The surface this binder covers runs across several helices and loops of an antitoxin SocA-like Panacea domain-containing protein from Alphaproteobacteria. It offers a patch of nonpolar and aromatic side chains, a loop bearing an arginine and a serine, a loop tyrosine, and a helix that presents an isoleucine among polar neighbours.

The target sequence is: MTTVSSQTVANAFISLAKQRNKMLTPMQVLKLVYLAHGWTLGYTGKPLIHDKIEAWKYGPVVPALYETIRAYRSAPIPYPVPAPPDEQLSDEQSDMIRRVYNTYENMDGIQLSNLTHQQNTPWDKIYNQGTGDWAGIPDTLIKEFYQKKVAANGEEA

The starting design, a minibinder of 63 residues, is: MTKAELEKLPPELFMQVEAFLAKLEGMSKEEKQAAFQRLYEEMKDSKTQFAKDLLSIIREVLR

Folding the sequences together gives this model.
């Protein structure tokens, strides 16, 4: 399974929202892409995106995606954002993105930011009360966290 | 807070504050306070710094 850019995953979320007559804010897109990467690591052991993920003050951020969408500020994103050409999502990747969308579709950007900013998350361990500001959040830490969620989700389902 | 001061906030916080305030456009002062109260009730039990900073800034802006 080949990793893709964060912008390609963002566009998949934007398309899913549009199919349901909805638009996503930039912060929703940022958090959904991070969550999709986390759940892909949890369920498959493999990364979804190849872009770096950093620990910022208020949560995990994919800086490449942030730079692509920051011009929208808080406004809903109506159309696909610029993405590297010639990337295709596999059926497995598309299914994961759809499942993540369905899981989180009723959460706004504030709720998603709060969720990913909790204690004992991959973000929290790297940010370390400020000493890890702007540091990369490694996939191994994200995988470990989401593998535990996969086990718990199966028990709660 | 002024718009200039808001734009100096960390990006994630600024974007969330702006998104919340945009939902309030056209509301009366009383309606804006009610919207803040609903946000407060949703977030008050959260222990994250994000929740604390978000509530503090929005409360100040809507004062």
């Amino acid at each position: 399974m080949t990793t893709v850019s964060s912008q390609t995953v963002a566009n998949a979320f934007i398309s899913l929202a549009k199919q349901r007559n909805k638009m996503l804010t930039p912060m929703q897109v940022l958090k959904l892409v991070y969550l999709a990467h986390g759940w892909t690591l949890g369920y498959t052991g493999k990364p979804l995106i190849h872009d770096k993920i950093e620990a910022w003050k208020y949560g995990p951020v994919v800086p490449a995606l942030y730079e692509t969408i920051r011009a929208y500020r808080s406004a809903p994103i109506p159309y696909p954002v610029p993405a590297p050409p010639d990337e295709q999502l596999s059926d497995e990747q598309s299914d994961m993105i759809r499942r993540v969308y369905n899981t989180y579709e009723n959460m706004d950007g504030i709720q998603l930011s709060n969720l990913t900013h909790q204690q004992n998350t991959p973000w929290d361990k790297i940010y370390n009360q400020g000493t890890g500001d702007w540091a990369g959040i490694p996939d191994t830490l994200i995988k470990e966290f989401y593998q535990k969620k996969v086990a718990a989700n199966g028990e709660e389902a | 807070m002024t718009k200039a001061e808001l734009e100096k906030l960390p990006p994630e916080l600024f974007m969330q504050v702006e998104a919340f305030l945009a939902k309030l456009e056209g509301m009366s002062k009383e309606e804006k306070q009610a919207a803040f109260q609903r946000l407060y009730e949703e977030m008050k039990d959260s222990k994250t710094q994000f929740a604390k900073d978000l509530l503090s800034i929005i409360r100040e802006v809507l004062r």

The binder's second helix reaches target M27, Y58, Y66, R73 and I110. Its third and fourth helices, with the loop between them, mostly meet the target stretch from I110 to Q118. Every structure and effect described here comes from a computer prediction of the interface, with nothing measured. Each mutant is made from, and compared with, the working design, meaning the best one so far.

The first mutant carries Q16L and E18M in the second helix. Binder Q16 hydrogen bonds to target S113 and the backbone of G109 and I110, while E18 forms a salt bridge with target R73 and hydrogen bonds to S74. The pair is predicted to impair binding. Leucine still lies against the target, but methionine only grazes S74. Neither side chain can make the old polar bonds, which probably explains the loss.

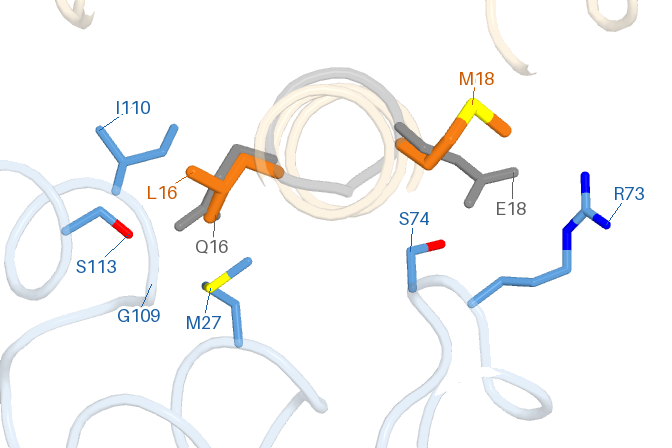
Q16L and E18M near target R73, S74, I110 and S113, with old side chains gray, new ones orange and target residues blue. Only one of the repeated predictions is pictured each time, with dashes for its possible hydrogen bonds; the text goes by what most predictions agree on, which may be fewer bonds.

Next come F14Y in the second helix and A51I in the fourth. Binder F14 rests on target R73, and A51 hardly reaches target N114. These replacements are predicted to improve binding, and both enter the working design. Tyrosine keeps the ring against R73 and adds a hydrogen bond, while the larger isoleucine packs against N114. Either addition could account for the gain.

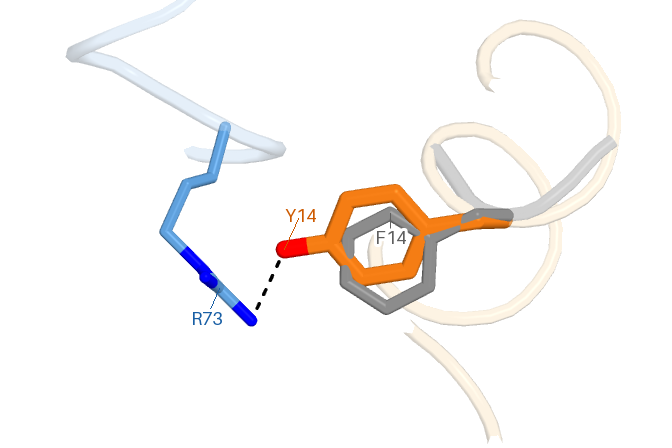
F14Y beside target R73.

E42D shortens a third-helix residue that hydrogen bonds to target Q111, and D53N neutralizes a fourth-helix residue that touches and hydrogen bonds to target Y58. Together they are predicted to impair binding greatly. D42 has no stable partner, and N53 keeps the bond without the packing. Reach or charge may be responsible, so even conservative swaps deserve caution.

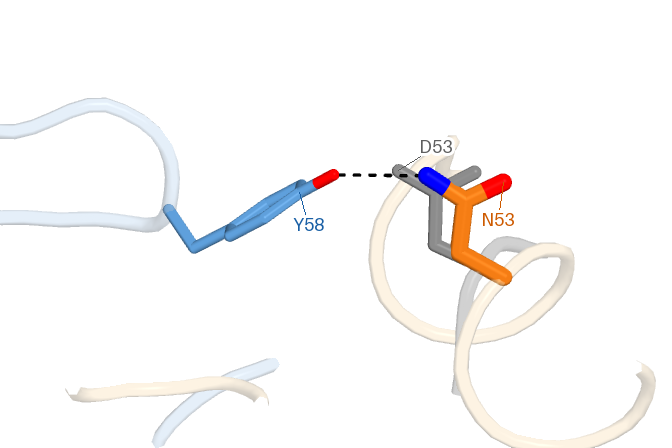
D53N beside target Y58.

P10L alters the loop before the second helix, where proline sits against target Y58, and E18Y replaces the partner of target R73 and S74. The prediction is a large impairment of binding. Leucine touches target K57 as well as Y58, but tyrosine merely brushes S74. The lost salt bridge is a plausible cause, as is a loop no longer stiffened by proline.

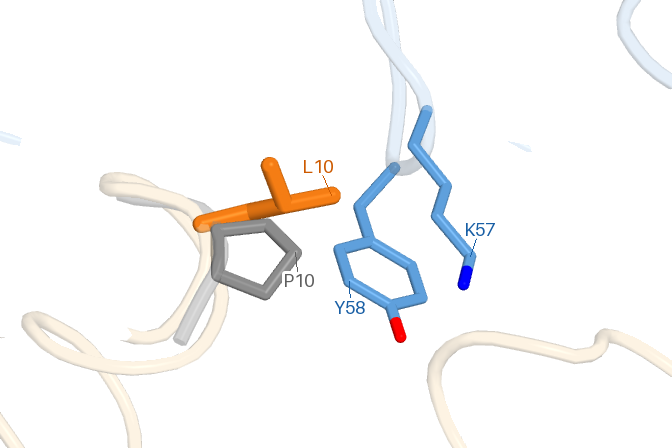
P10L with target K57 and Y58.

L13P and F20Y change second-helix residues that lean on target Y58 and I110, respectively. This mutant is predicted to impair binding severely, and it cannot be placed reliably on the target. Proline lacks the backbone amide hydrogen that a helix needs, making it the likelier culprit, though the tyrosine is not tested separately.

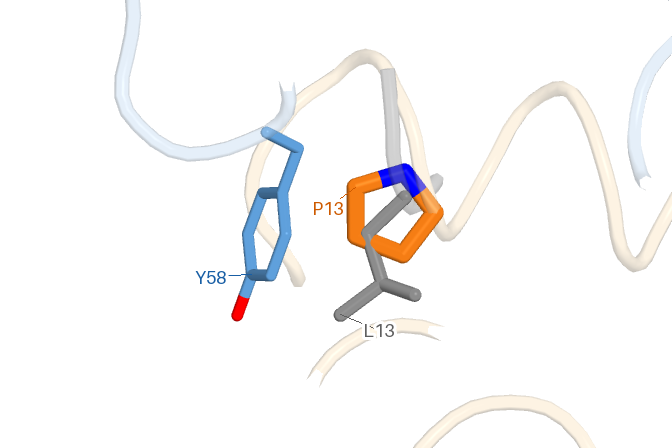
L13P near target Y58.

In the fourth helix, Q49T accompanies L54E. Binder Q49 skims target Y58 and H117, whereas L54 packs against target I110. Binding is predicted to be badly impaired, with no dependable bound arrangement. A carboxylate is costly to bury, so glutamate probably suits the nonpolar surroundings of I110 poorly.

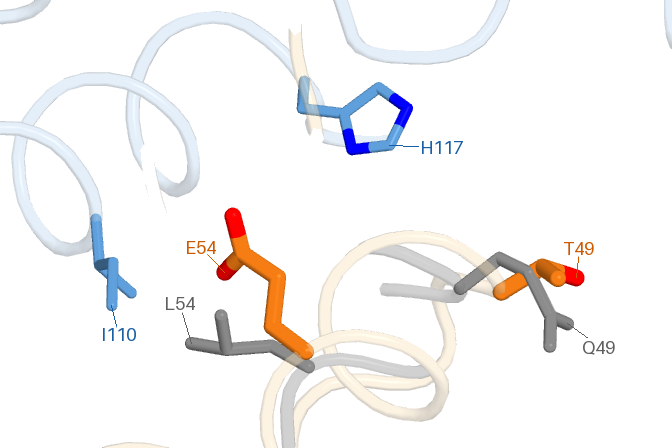
Q49T and L54E with target I110 and H117.

Q16A, I51A and L54A trim the binder residues that respectively bond to target S113 and the nearby backbone, touch N114 and touch I110. The alanines are predicted to impair binding sharply. A16 keeps some packing but no hydrogen bonds, A51 scarcely meets N114, and A54 loses steady contact. New contacts elsewhere apparently cannot make up for the looser hold on this target helix.

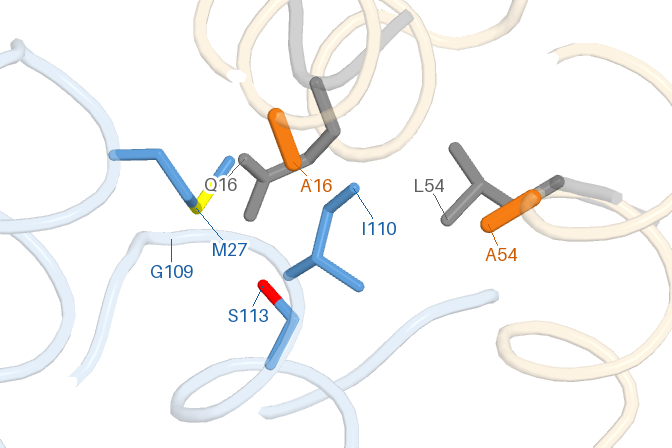
Q16A and L54A with target M27, G109, I110 and S113.

Y14T replaces the ring that lies on and bonds to target R73, and S46L replaces a loop serine bonded to target N114. A large predicted impairment of binding follows. Threonine makes no lasting contact, and leucine only grazes N114. The likely reason is that one is too short for its old partner and the other has no polar group to offer.

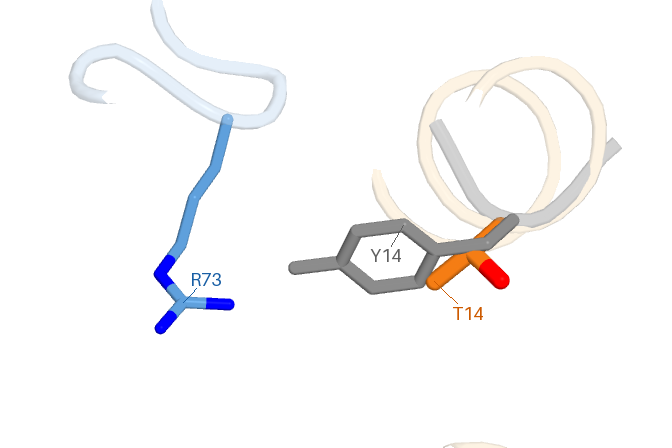
Y14T beside target R73.

Another mutant joins E7D to M15K. Binder E7, in the first helix, forms a salt bridge with target R73, and M15 nestles among target P26, M27, Y66 and R73. The combination is predicted to impair binding heavily, and no trustworthy complex emerges. Lysine would bring a positive charge into a largely nonpolar site beside an arginine, although the shortened acid may also contribute.

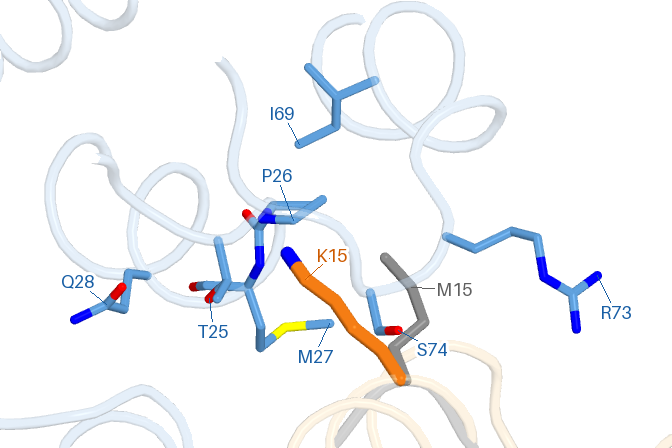
M15K, overlaid on the earlier design's pose, near target P26, M27, I69 and R73.

E12Y and F50Y introduce tyrosines in the second and fourth helices. Binder E12 touches target M27 and Y58 and pairs with the charge of K31, while F50 spans target Y58, I110, S113, N114 and H117. These are predicted to impair binding strongly. Y12 packs more widely but trades the salt bridge for a hydrogen bond, and Y50 retains only Y58 and H117. The lost charge pair and the retreat from the target helix may both outweigh the extra packing.

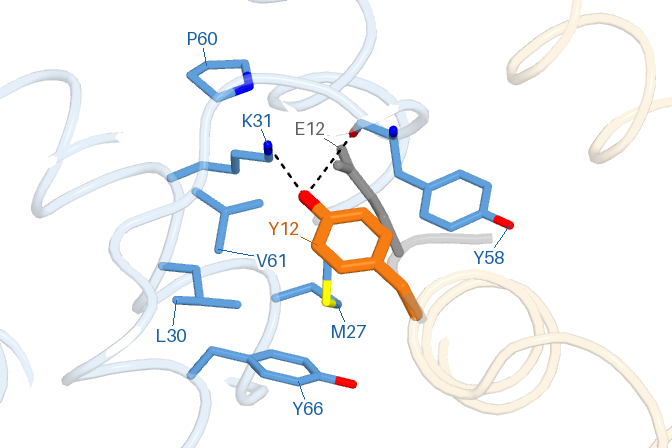
E12Y among target M27, K31, Y58, V61 and Y66.

M15V and F50M alter the binder residue in the patch around target M27 and the ring between target Y58 and H117. Predicted binding is greatly impaired, and the binder's position becomes uncertain. Valine is short and branches near the backbone, so it may underfill the patch and destabilize the helix, but its effect cannot be separated from that of F50M.

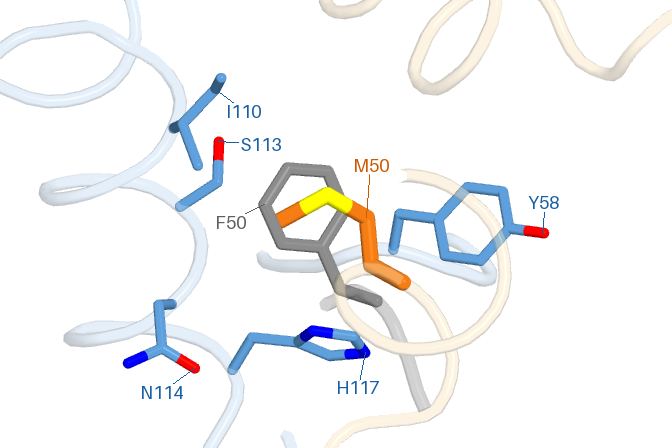
F50M with target Y58, I110, S113, N114 and H117.

F50V replaces the same ring, now alongside L13M, at a position that touches target Y58. Binding is predicted to stay about the same, so the working design is kept. M13 still meets Y58, and V50 holds target Y58, S113 and H117 while releasing I110 and N114. Binder M43 gains contact with I110, perhaps compensating. An aromatic ring at position 50 thus appears dispensable in this setting.

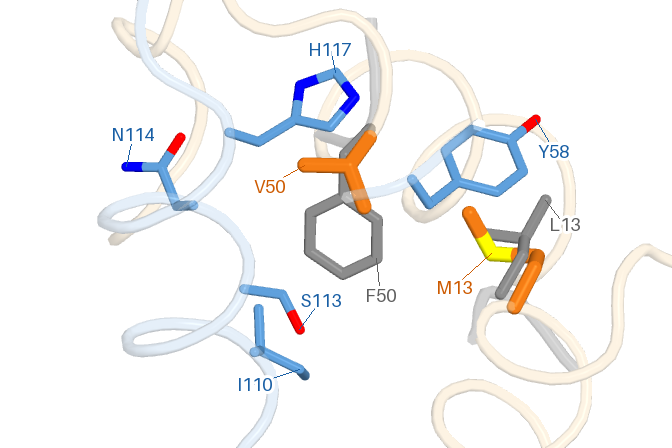
F50V and L13M with target Y58, I110, S113 and H117.

E18M, L39V and F50Q respectively change the salt bridge partner of target R73, a third-helix leucine on target I110, and the ring between target Y58 and H117. The trio is predicted to impair binding drastically and yields no credible placement. Giving up a charge pair while making nonpolar contacts smaller or more polar probably removes too much at once.

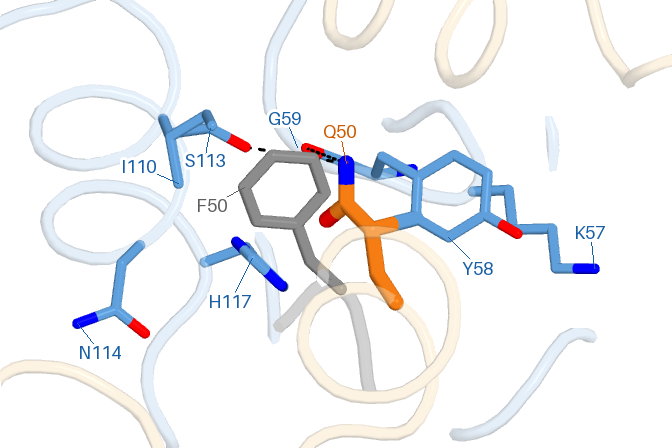
F50Q near target Y58, I110, S113, N114 and H117.

Q16N shortens the amide that bonds to target S113 and the G109 and I110 backbone. With it comes T48N, in the loop where threonine bonds to target N114 and touches H117 and Q118. The mutant is predicted to improve binding and becomes the working design. N16 keeps the bonds to S113 and the I110 backbone, N48 keeps the N114 bond, and the backbone of binder F50 gains a hydrogen bond to H117. Some contacts also vanish, so the explanation is incomplete, but the binder may sit more comfortably.

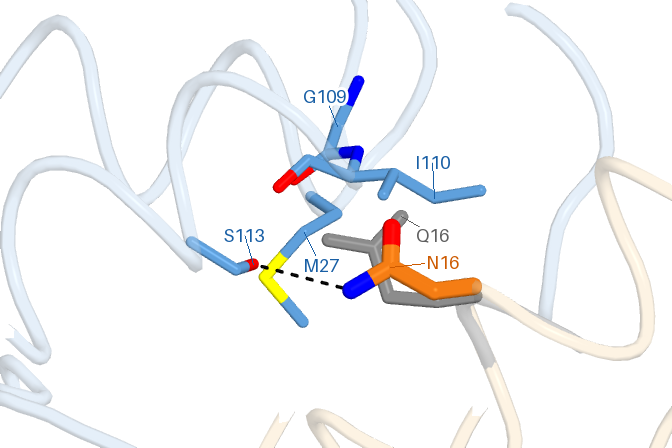
Q16N with target M27, G109, I110 and S113.

L13M returns with M15W and S46D. Binder L13 touches target Y58, M15 now lies among target P26, M27, Y66, R70 and R73, and S46 bonds to target N114. Predicted binding improves, and all three replacements are carried forward. Tryptophan keeps the methionine's partners and also reaches target L30, D46 adds packing to its N114 bond, and M13 stays on Y58. Fuller coverage of the nonpolar patch is an attractive explanation, though the aspartate could share the credit. The gain comes even though binder E7 loses its salt bridge to R73.

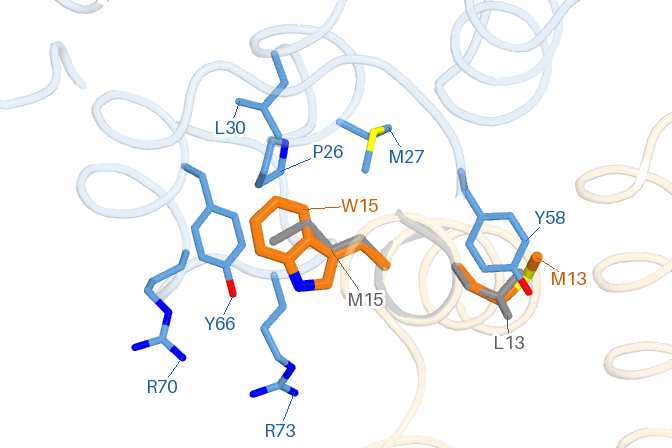
M15W and L13M with target P26, M27, L30, Y58, Y66, R70 and R73.

E12F, E42I and D46N each remove a negative charge. At this point binder E12 lies against target M27, W56, Y58 and V61, while E42 and D46 bond to target Q111 and N114, respectively. The set is predicted to impair binding severely. Without a reliable structure the cause is open, but it echoes the earlier mutants that replace E12 or E42, suggesting that the glutamates matter.

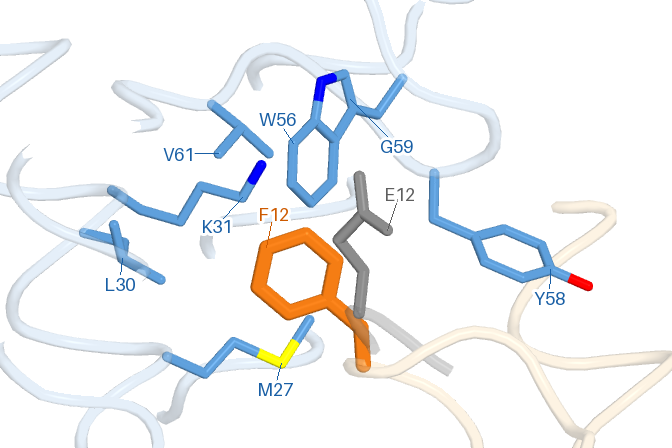
E12F among target M27, K31, W56, Y58 and V61.

A19G and L39A shrink a second-helix alanine that just reaches target S74 and the leucine on target I110. Here the replacements are predicted to impair binding by a wide margin. Glycine remains near S74, A39 has no steady contact, and the hydrogen bonds to target Q111 and H117 disappear. Glycine may loosen its helix, while alanine probably leaves a gap beside I110.

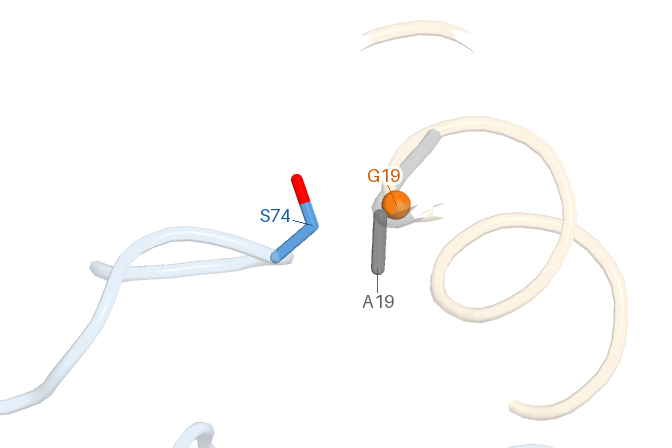
A19G beside target S74.

E18D, L39F and I51M vary the binder residues that respectively meet target R73 and S74, I110, and N114. No appreciable change in binding is predicted, and none is adopted. D18 keeps the S74 bond without the salt bridge, F39 only brushes I110, and M51 stays against N114. The salt bridge therefore seems expendable when an acid still bonds to S74, although new contacts, such as binder W15 on target I69, may offset its loss.

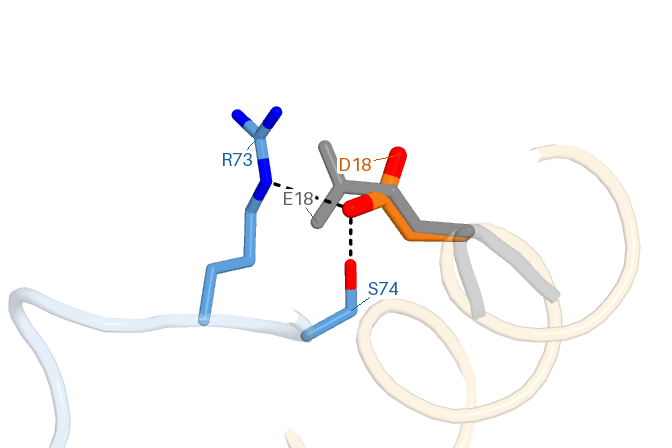
E18D with target R73 and S74.

W15M, N16G and E18M all fall in the second helix, where W15 fills the nonpolar patch, N16 bonds to target I110 and S113, and E18 engages target R73 and S74. They are predicted to impair binding greatly. M15 touches only target P26, M27 and L30, while G16 and M18 make glancing contacts without hydrogen bonds. Reduced packing, lost polar bonds and a more flexible helix probably act together.

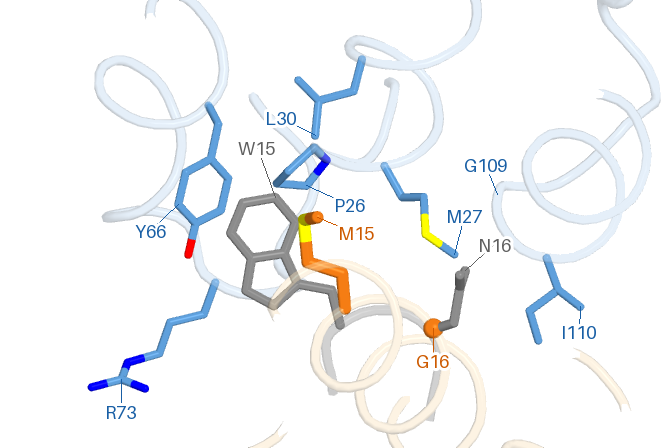
W15M and N16G with target P26, M27, L30, Y66, R73 and I110.

The best design overall is the working design carrying L13M, F14Y, M15W, Q16N, S46D, T48N and A51I. It is predicted to bind far better than the start, and its interface is modelled with confidence.

Its sequence is: MTKAELEKLPPEMYWNVEAFLAKLEGMSKEEKQAAFQRLYEEMKDDKNQFIKDLLSIIREVLR

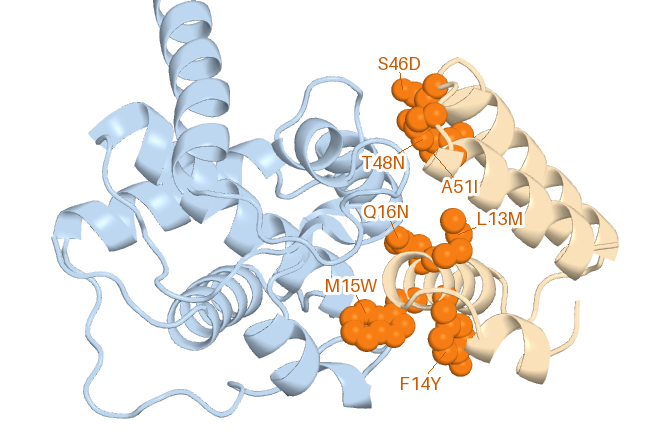
The whole final complex, with the target pale blue, the binder pale orange and side chains that differ from the start as orange spheres.

The predictions favor a binder whose second helix combines nonpolar bulk with well-placed polar groups. Position 15 suits a large hydrophobic side chain, with tryptophan covering target P26, M27, L30 and Y66. Around it, the favored choices are glutamate at 12, tyrosine at 14 for target R73, an amide at 16 for target S113 and the I110 backbone, and an acid at 18 for target S74.

Elsewhere, they favor substantial nonpolar side chains at binder positions 20, 39 and 54 around target I110, glutamate at 42 for target Q111, and small hydrogen-bonding residues at 46 and 48 for target N114, backed by isoleucine or methionine at 51. Binder position 50 suits phenylalanine and can tolerate valine, whereas the mutants with tyrosine, glutamine or methionine there fare poorly.

The predictions argue against new charges at binder positions 15 and 54, proline or glycine within the second helix, trimming the side chains around target I110, and exchanging hydrogen-bonding groups for nonpolar ones. Because every mutant combines replacements, these preferences are inferred from the pattern across mutants, and none is established for a single residue alone.